Substitutions in an antibody Fv against ribosomal protein uL22

The target is large ribosomal subunit protein uL22 from the Microgenomates group.

Target sequence: MEIIAKSTFIRPTPRKLRLVADQIRGLGVAQAEAILKNLNKQGAKPLLMVLKQGIGNAVNNFKLNKDNLRIKQLEIGEGPRMKRTRFVSRGRVHQIQKRLSHIKMVLEEGEKNGTKS

Starting Fv, numbered sequentially along each chain, with its residues marked VH or VL below: VH: QVQLVQSGAEVKKPGASVKVSCRASGYDFEYYDISWVRQAPGQGLEWMGWIHPYLDESDYSQKLQGRVTMTTDTSTNTVYMELRTLQSDDTAVYYCARLGNFNVEVTGYNPKAVWGQGTTVTVSS VL: DVVMTQSPLSLPVTLGQPASISCRSSQSVVDPFGDTELNWFQQGPGQSPRRLIYKVSNRDSGVPDRFSGSGSGTDFTLKISRVEAEDVGVYYCMQDYLTTSTFGGGTKVEIK

Folding the sequences together gives this model.
């Protein structure tokens, strides 16, 4: 059974999110939570939020066992650009665009075996 | 059960500020945003903004930008909404609401919306 | 800035008859995953609002099946198949698409 958790229009850029996503892709949810909770990166907070929402749904609504959940898929999509004012040297102001992001996370209940560590 | 309890009614003069509190219970406060919605007497609902405690992000309606600030206190599971430079047309009932996690959704589940009881703010000279 | 326009503003109905409320958005409210972020709320006299419908057509928990939502693109409809006395109140559509939300102006349903 697959549980999909999504988040759209997230402030960290896709690049920042992908760096964090690569560290948790394929892991069991408890291990992923621990990594994200202790990771001091901008992308960790939104990913932890989406992960906790997916776990909560799986456990509370579908009565799945958290210990058996793992991240099957984790995709970071590109969203629209948001204008942002950046001060550049000597009193000049530039407007730059920061791309927003989308997160799609798929959790699945696997067999409780074969996890390392 | 999920519950949002707001602070009591306020009477203010034009030019003052008001700060309304909204205390949450019965769910994991940090991982859901709280929205504020107001309703002037005899008028419709007006969305004011939202704040997400964990992400430390907020956004406000264009009309209220610059006059509204939302903050959280995770030690007491409380959201505050402060509206500055009050005018008579700010007289309204102010609601906090958990309408779901803003821009977040999960398969086959959308958390039931929960509203506070409302806080009447009267701005009169 | 997404503007939500409701019609009619007032809808007197006879008990047991159907009611239909329209909502139009000034732009698409479809997210990148294909979900349409259009919600419907009901507010009875002197009560806090409650959500009826999310994502165009999904009823919230405890909402009677006489309420249904439909629509696509920028045009959306809330229908009540048989109006009951408890359905009196004001109905609002709300878009929840980008980082901000907007309510429609409201439609007052009353028994004539």
């Amino acid at each position: 059974m697959e549980i999909i958790a999504k988040s759209t229009f997230i402030r960290p850029t896709p690049r920042k999110l992908r760096l964090v996503a690569d560290q948790i892709r394929g892991l069991g949810v408890a291990q992923a939570e621990a990594i994200l909770k202790n990771l001091n990166k901008q992308g960790a907070k939104p990913l932890l939020m989406v992960l906790k929402q997916g776990i909560g749904n799986a456990v509370n609504n579908f009565k799945l066992n958290k210990d058996n959940l793992r991240i099957k898929q984790l995709e970071i999509g590109e969203g629209p650009r948001m204008k942002r004012t950046r001060f550049v040297s000597r009193g000049r102001v530039h407007q730059i665009q920061k791309r927003l992001s989308h997160i799609k996370m798929v959790l699945e209940e696997g067999e409780k075996n074969g996890t390392k560590s | 059960q999920v519950q949002l309890v707001q602070s009591g009614a306020e009477v203010k003069k034009p030019g003052a500020s008001v700060k309304v509190s909204c205390r949450a219970s019965g769910y994991d406060f940090e991982y859901y945003d709280i929205s504020w919605v107001r309703q002037a007497p005899g008028q419709g609902l007006e969305w004011m903004g939202w704040i997400h405690p964990y992400l430390d992000e907020s956004d406000y309606s264009q009309k209220l930008q610059g006059r509204v600030t939302m903050t959280t206190d995770t030690s007491t599971n409380t959201v505050y909404m402060e509206l500055r430079t009050l005018q008579s047309d700010d007289t309204a009932v102010y609601y906090c609401a958990r309408l779901g996690n803003f821009n977040v959704e999960v398969t086959g589940y959308n958390p039931k919306a929960v509203w506070g009881q409302g806080t009447t703010v009267t701005v009169s000279s | 800035d997404v503007v939500m326009t409701q019609s009619p503003l007032s809808l007197p109905v006879t008990l047991g008859q159907p009611a239909s409320i329209s909502c139009r958005s000034s732009q698409s409210v479809v997210d990148p995953f294909g979900d349409t972020e259009l919600n419907w709320f009901q507010q009875g006299p002197g009560q806090s609002p409650r959500r009826l419908i999310y994502k165009v057509s999904n009823r919230d928990s405890g909402v009677p099946d006489r309420f249904s939502g439909s629509g696509s693109g920028t045009d959306f409809t809330l229908k009540i198949s048989r109006v009951e006395a408890e359905d009196v109140g004001v109905y609002y559509c709300m878009q929840d698409y980008l980082t901000t939300s907007t309510f429609g102006g409201g439609t007052k349903v009353e028994i004539k």

Every structure and binding effect described here is a computational prediction, not a measurement.

1. The first variant combines VH Tyr31Phe, Leu55Asn, Glu105Asp and Tyr109His. On the target's helix, VH Tyr31 rests against Lys52, VH Leu55 against Lys45, Pro46 and Met49, and VH Tyr109 against Asn57 and Asn61. VH Glu105 pairs its backbone with target Lys6 and also forms a salt bridge to it. The variant is probably a worse binder, and the starting design remains the running best. No reliable pose emerges. A polar side chain at VH 55 or a shorter acid at VH 105 could be costly, but the four effects cannot be separated.

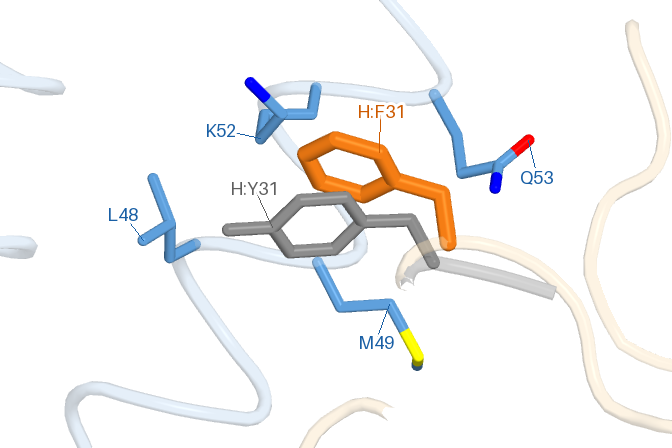
VH Tyr31Phe, laid onto the earlier pose near target Met49, Lys52 and Gln53, with the old side chain gray, the new one orange and target residues blue. These views use one predicted model apiece and draw its polar contacts as dashes; the text goes by what most predictions agree on, which may be fewer bonds.

2. VH Val106Asp changes a CDR-H3 residue lying between Ala5 on the target's first strand and Gln53 and Asn57 on its helix. The binding outlook is likely negative, so the valine stays. The Fv cannot be placed with confidence. I infer that this niche suits a small nonpolar group and does not repay the cost of stripping water from a carboxylate.

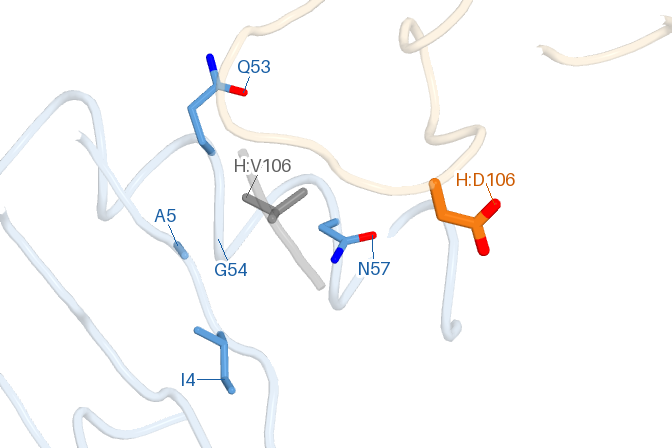
VH Val106Asp, laid onto the earlier pose beside target Ala5, Gln53 and Asn57.

3. VH Tyr31Gly removes the CDR-H1 ring that leans on target Lys52. Predicted affinity holds, and the running best is unchanged. The glycine backbone hydrogen bonds to target Gln53, while CDR-H3 loses contacts with target Ser7, Met49 and Gln53. These changes may offset one another; either way, the ring appears dispensable here.

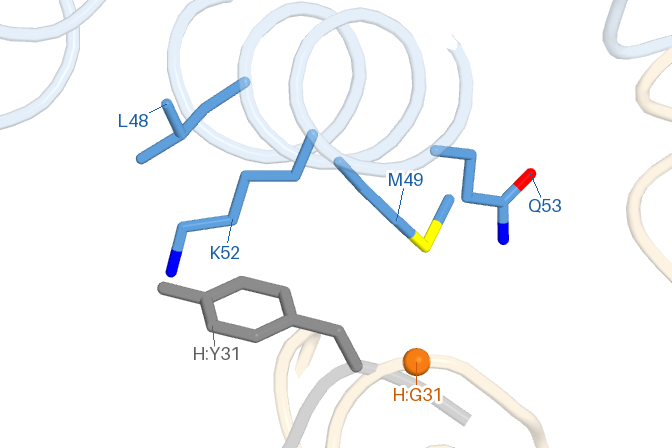
VH Tyr31Gly, with target Met49, Lys52 and Gln53.

4. VH Val104Leu lengthens a CDR-H3 side chain that touches Met49 and Gln53 on the target's helix. This is a probable improvement, and it becomes the running best. The leucine keeps Gln53 and now meets target Val50 in place of Met49. Its extra reach presumably fills this partly hydrophobic surface better, with no polar group to bury.

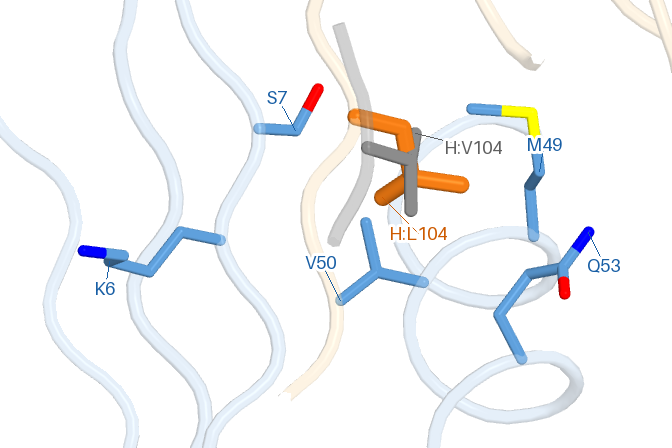
VH Val104Leu, with target Met49, Val50 and Gln53.

5. VH Thr107His comes with VL Pro32Asn, Phe33Ser and Tyr97Ile. VH Thr107 hydrogen bonds to the backbone of target Ile4 and to Asn57. VL Pro32 and Phe33 together cover target Lys6, Thr8, Phe9, His102 and Lys104, and VL Tyr97 also meets Phe9. Modelled binding deteriorates sharply against the running best, and the variant is dropped. It has no dependable pose. Losing three rings from the target's sheet and a hydroxyl from its edge plausibly explains this, though no one substitution can be blamed.

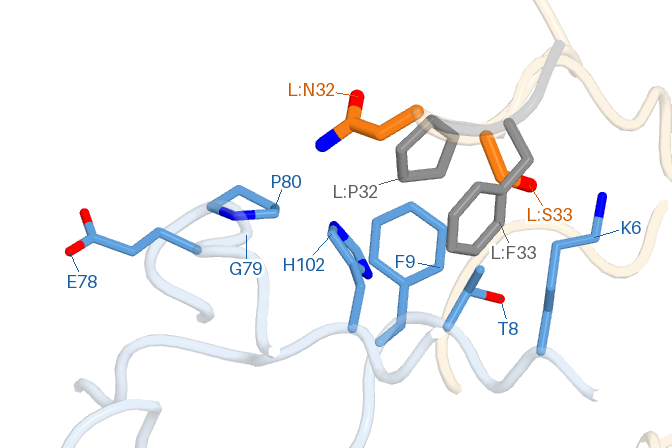
VL Phe33Ser and Pro32Asn, laid onto the earlier pose near target Lys6, Thr8, Phe9 and His102.

6. This variant carries VH Glu57Met, Phe102Leu and Asn103Gln, plus VL Leu98Gly. VH Glu57 lies against target Arg11, VH Phe102 has no steady contact, VH Asn103 pairs its backbone with target Thr8, and VL Leu98 touches target Phe9. It is probably a better binder, and all four are carried forward. VH Met57 reaches target Ile10 as well as Arg11. VH Gln103 keeps the pairing and adds target Ser7 and Ile10, while VH Leu102 and VL Gly98 only graze the strand. Better nonpolar coverage of Ile10 may outweigh the loss of a salt bridge between VH Asp59 and target Arg11.

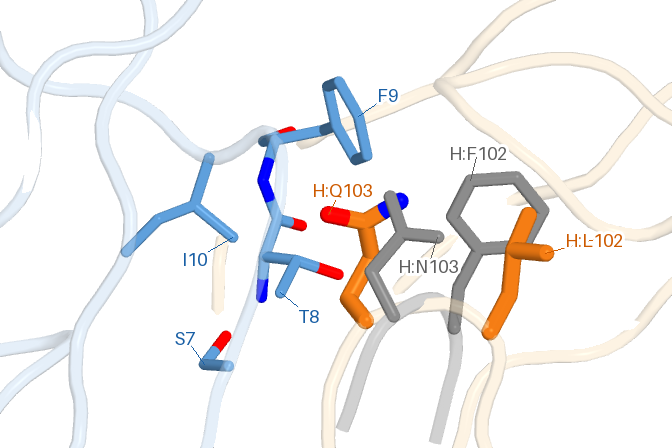
VH Asn103Gln and Phe102Leu, along target Ser7, Thr8, Phe9 and Ile10.

7. VH Tyr54Asp is paired with VH Thr107Lys. The tyrosine lies across target Lys45 and Met49, and the threonine holds target Ile4 and Asn57. The outlook for binding is likely negative, and neither is kept. The pose shifts: VH Asp54 finds a salt bridge with target Lys52, but VH Lys107 makes no lasting contact and VH Met57 leaves target Ile10. The new ion pair apparently cannot replace the lost packing and backbone bonds.

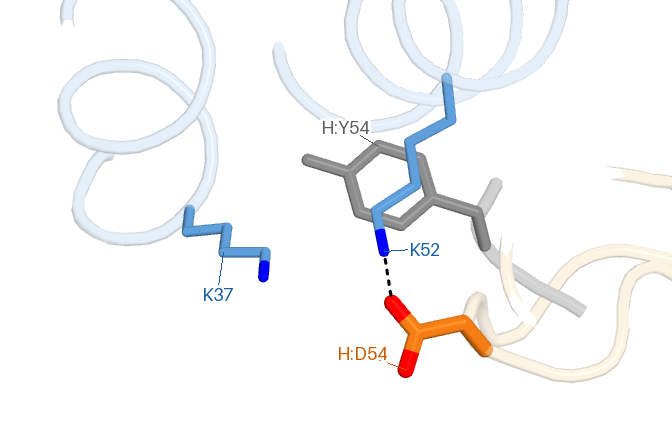
VH Tyr54Asp, with the old binder laid onto the new pose near target Lys37 and Lys52.

8. VH Tyr54Asp now appears with VH Leu55Ala and VL Tyr97Trp. The two CDR-H2 residues cover target Lys45, Pro46 and Met49, and VL Tyr97 sits against target Phe9. Predicted affinity falls steeply, so the running best stands. No convincing pose is found. Shrinking both VH side chains probably uncovers the hydrophobic patch on the helix, although the bulkier tryptophan could also contribute.

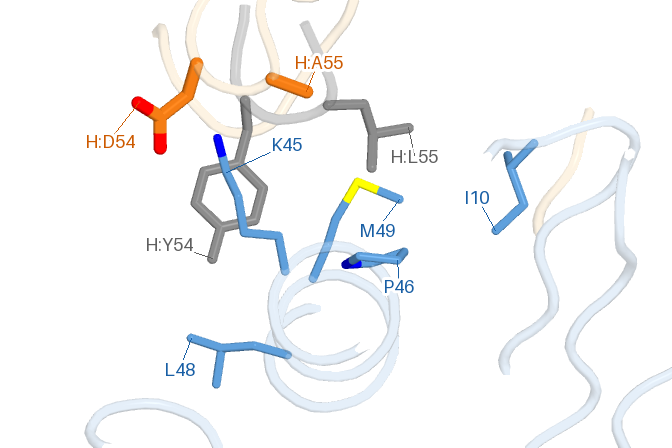
VH Tyr54Asp and Leu55Ala, laid onto the earlier pose near target Lys45, Pro46 and Met49.

9. VH Met57Glu restores the starting residue where methionine touches target Ile10 and Arg11. A large impairment is probable, and methionine is retained. The glutamate still lies against Arg11, but without a salt bridge, and it loses Ile10; VH Tyr31 also loses target Met49. This isolates one substitution from variant 6 and suggests that, in this background, nonpolar contact matters more than opposite charge beside the arginine.

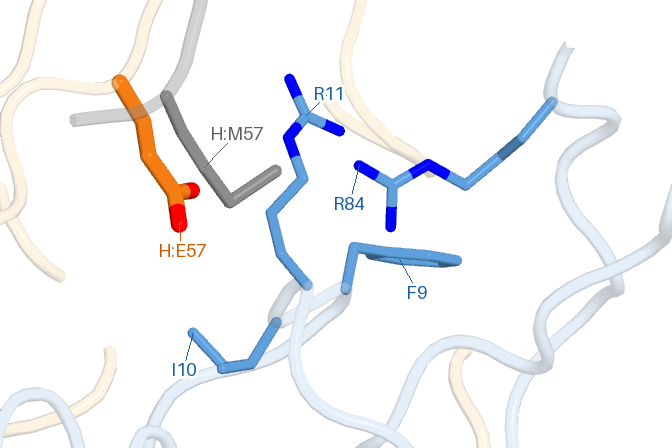
VH Met57Glu, with target Phe9, Ile10 and Arg11.

10. VH Leu55Lys and VL Thr99Ser alter residues that touch target Pro46 and Met49, and target Met82, respectively. Computed binding falls far below the running best, and both are discarded. The pose is unresolved. Lysine would put a positive charge on a nonpolar patch near target Lys45, and serine gives up a methyl group beside Met82. I suspect the lysine, but it is not tested alone.

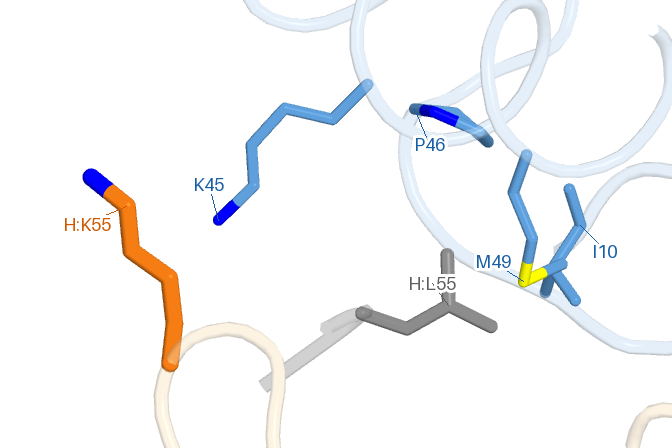
VH Leu55Lys, laid onto the earlier pose near target Lys45, Pro46 and Met49.

11. VH Gly100Asn and VL Asp96Asn change CDR-H3 and CDR-L3 residues with no steady hold on the target. The variant is probably a much better binder and becomes the running best. VH Asn100 still makes no stable contact, and VL Asn96 only brushes target Phe9. Nearby, VH Leu102 gains backbone hydrogen bonds to target Ser7 and Thr8, while VH Tyr109 leaves the helix and VL Asp31 loses a salt bridge to target Lys6. Direct contacts do not explain so large a gain; the pair may help set the loops against the strand.

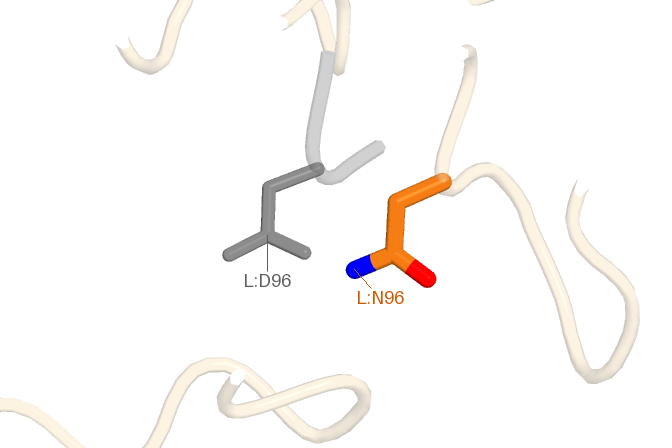
VL Asp96Asn, with no target residue close enough to be drawn.

12. VH Leu55Tyr comes with VL Glu37Gly. The leucine covers target Lys45, Pro46 and Met49, and the glutamate lies against target Phe9. The binding outlook is likely strongly negative, and neither is adopted. VH Tyr55 keeps Pro46, touches target Ile10 and hydrogen bonds to target Ser7, but gives up Lys45 and Met49. VL Gly37 loses Phe9, and CDR-H3 sheds packing against target Lys6, Met49 and Phe62. The larger ring may disturb the fit, or the glycine may leave a gap.

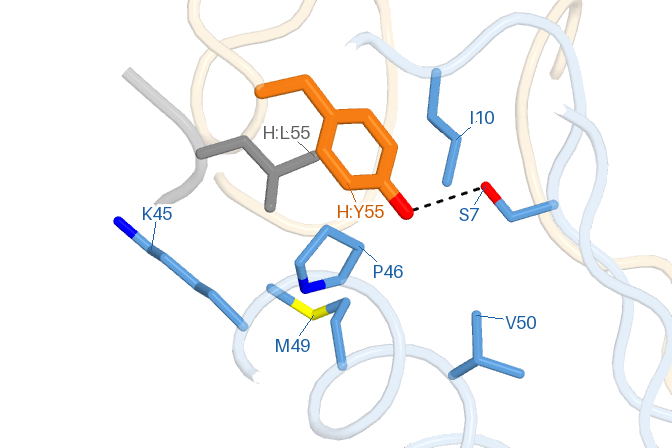
VH Leu55Tyr, among target Ser7, Ile10, Lys45, Pro46 and Met49.

13. This variant combines VH Asp56Glu, Asn101Met and Asn110His. Of the old residues, only VH Asn101 touches the target, grazing Phe9. Predicted affinity increases, and all three enter the running best. VH Glu56 forms a salt bridge with target Lys45, while VH Met101 still only grazes Phe9 and VH His110 has no steady contact. The longer acid, reaching a lysine without displacing any packing residue, is the likeliest cause, though it is not isolated.

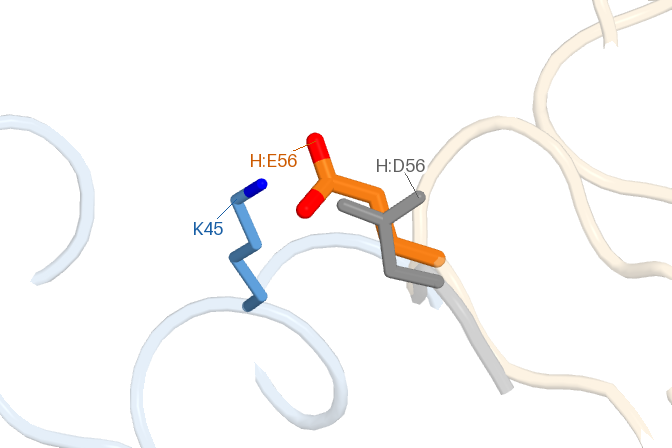
VH Asp56Glu, with target Lys45.

14. VH Ser58Asn is paired with VL Phe33Tyr. The serine just brushes target Arg11, whereas the phenylalanine covers target Lys6, Thr8, His102 and Lys104. The result is probably a wash, and the running best stays. VH Asn58 remains peripheral, and VL Tyr33 makes only light contact with target Glu78 and His102. Compensation may come from VL Asp31, which now hydrogen bonds to His102, and from VH Leu102, which gains target Ile10.

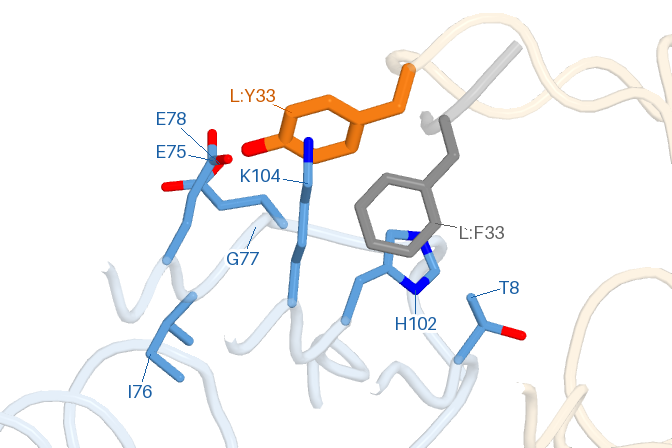
VL Phe33Tyr, with target Thr8, Glu78, His102 and Lys104.

The best design overall is variant 13, which accumulates the substitutions of variants 4, 6, 11 and 13. It has a confidently modelled interface and is predicted to bind far better than the starting Fv.

Final sequence: VH: QVQLVQSGAEVKKPGASVKVSCRASGYDFEYYDISWVRQAPGQGLEWMGWIHPYLEMSDYSQKLQGRVTMTTDTSTNTVYMELRTLQSDDTAVYYCARLNMLQLEVTGYHPKAVWGQGTTVTVSS VL: DVVMTQSPLSLPVTLGQPASISCRSSQSVVDPFGDTELNWFQQGPGQSPRRLIYKVSNRDSGVPDRFSGSGSGTDFTLKISRVEAEDVGVYYCMQNYGTTSTFGGGTKVEIK

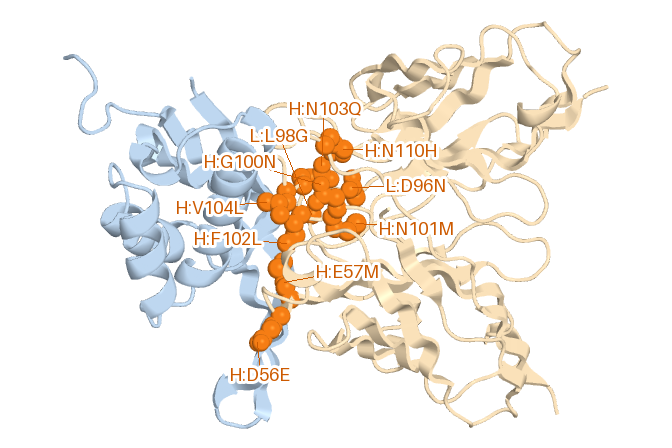
The whole final complex, with the target pale blue, the Fv pale orange and side chains that differ from the start as orange spheres.

The predictions favor a CDR-H3 that runs along the target's first strand, with backbone hydrogen bonds from VH Leu102, Glu105 and Thr107 to target Thr8, Lys6 and Ile4. Single substitutions give the clearest side-chain preferences: leucine over valine at VH 104 against the helix, valine over aspartate at VH 106 beside target Ala5, and methionine over glutamate at VH 57 near target Ile10 and Arg11.

On less direct evidence, they favor VH Tyr54 and Leu55 over target Lys45, Pro46 and Met49, and rings at VL 32, 33 and 97 over the sheet around target Phe9 and His102. Acids fit where they supplement packing, as VH Glu56 does at target Lys45 and VL Asp35 at target Lys6. The asparagines at VH 100 and VL 96 are worth keeping together despite their scant contact, whereas VH 31 tolerates losing its ring. The changes to avoid are trading nonpolar contacts for charges, even beside the target's lysines and arginine, and disturbing the backbone pairing at the strand edge.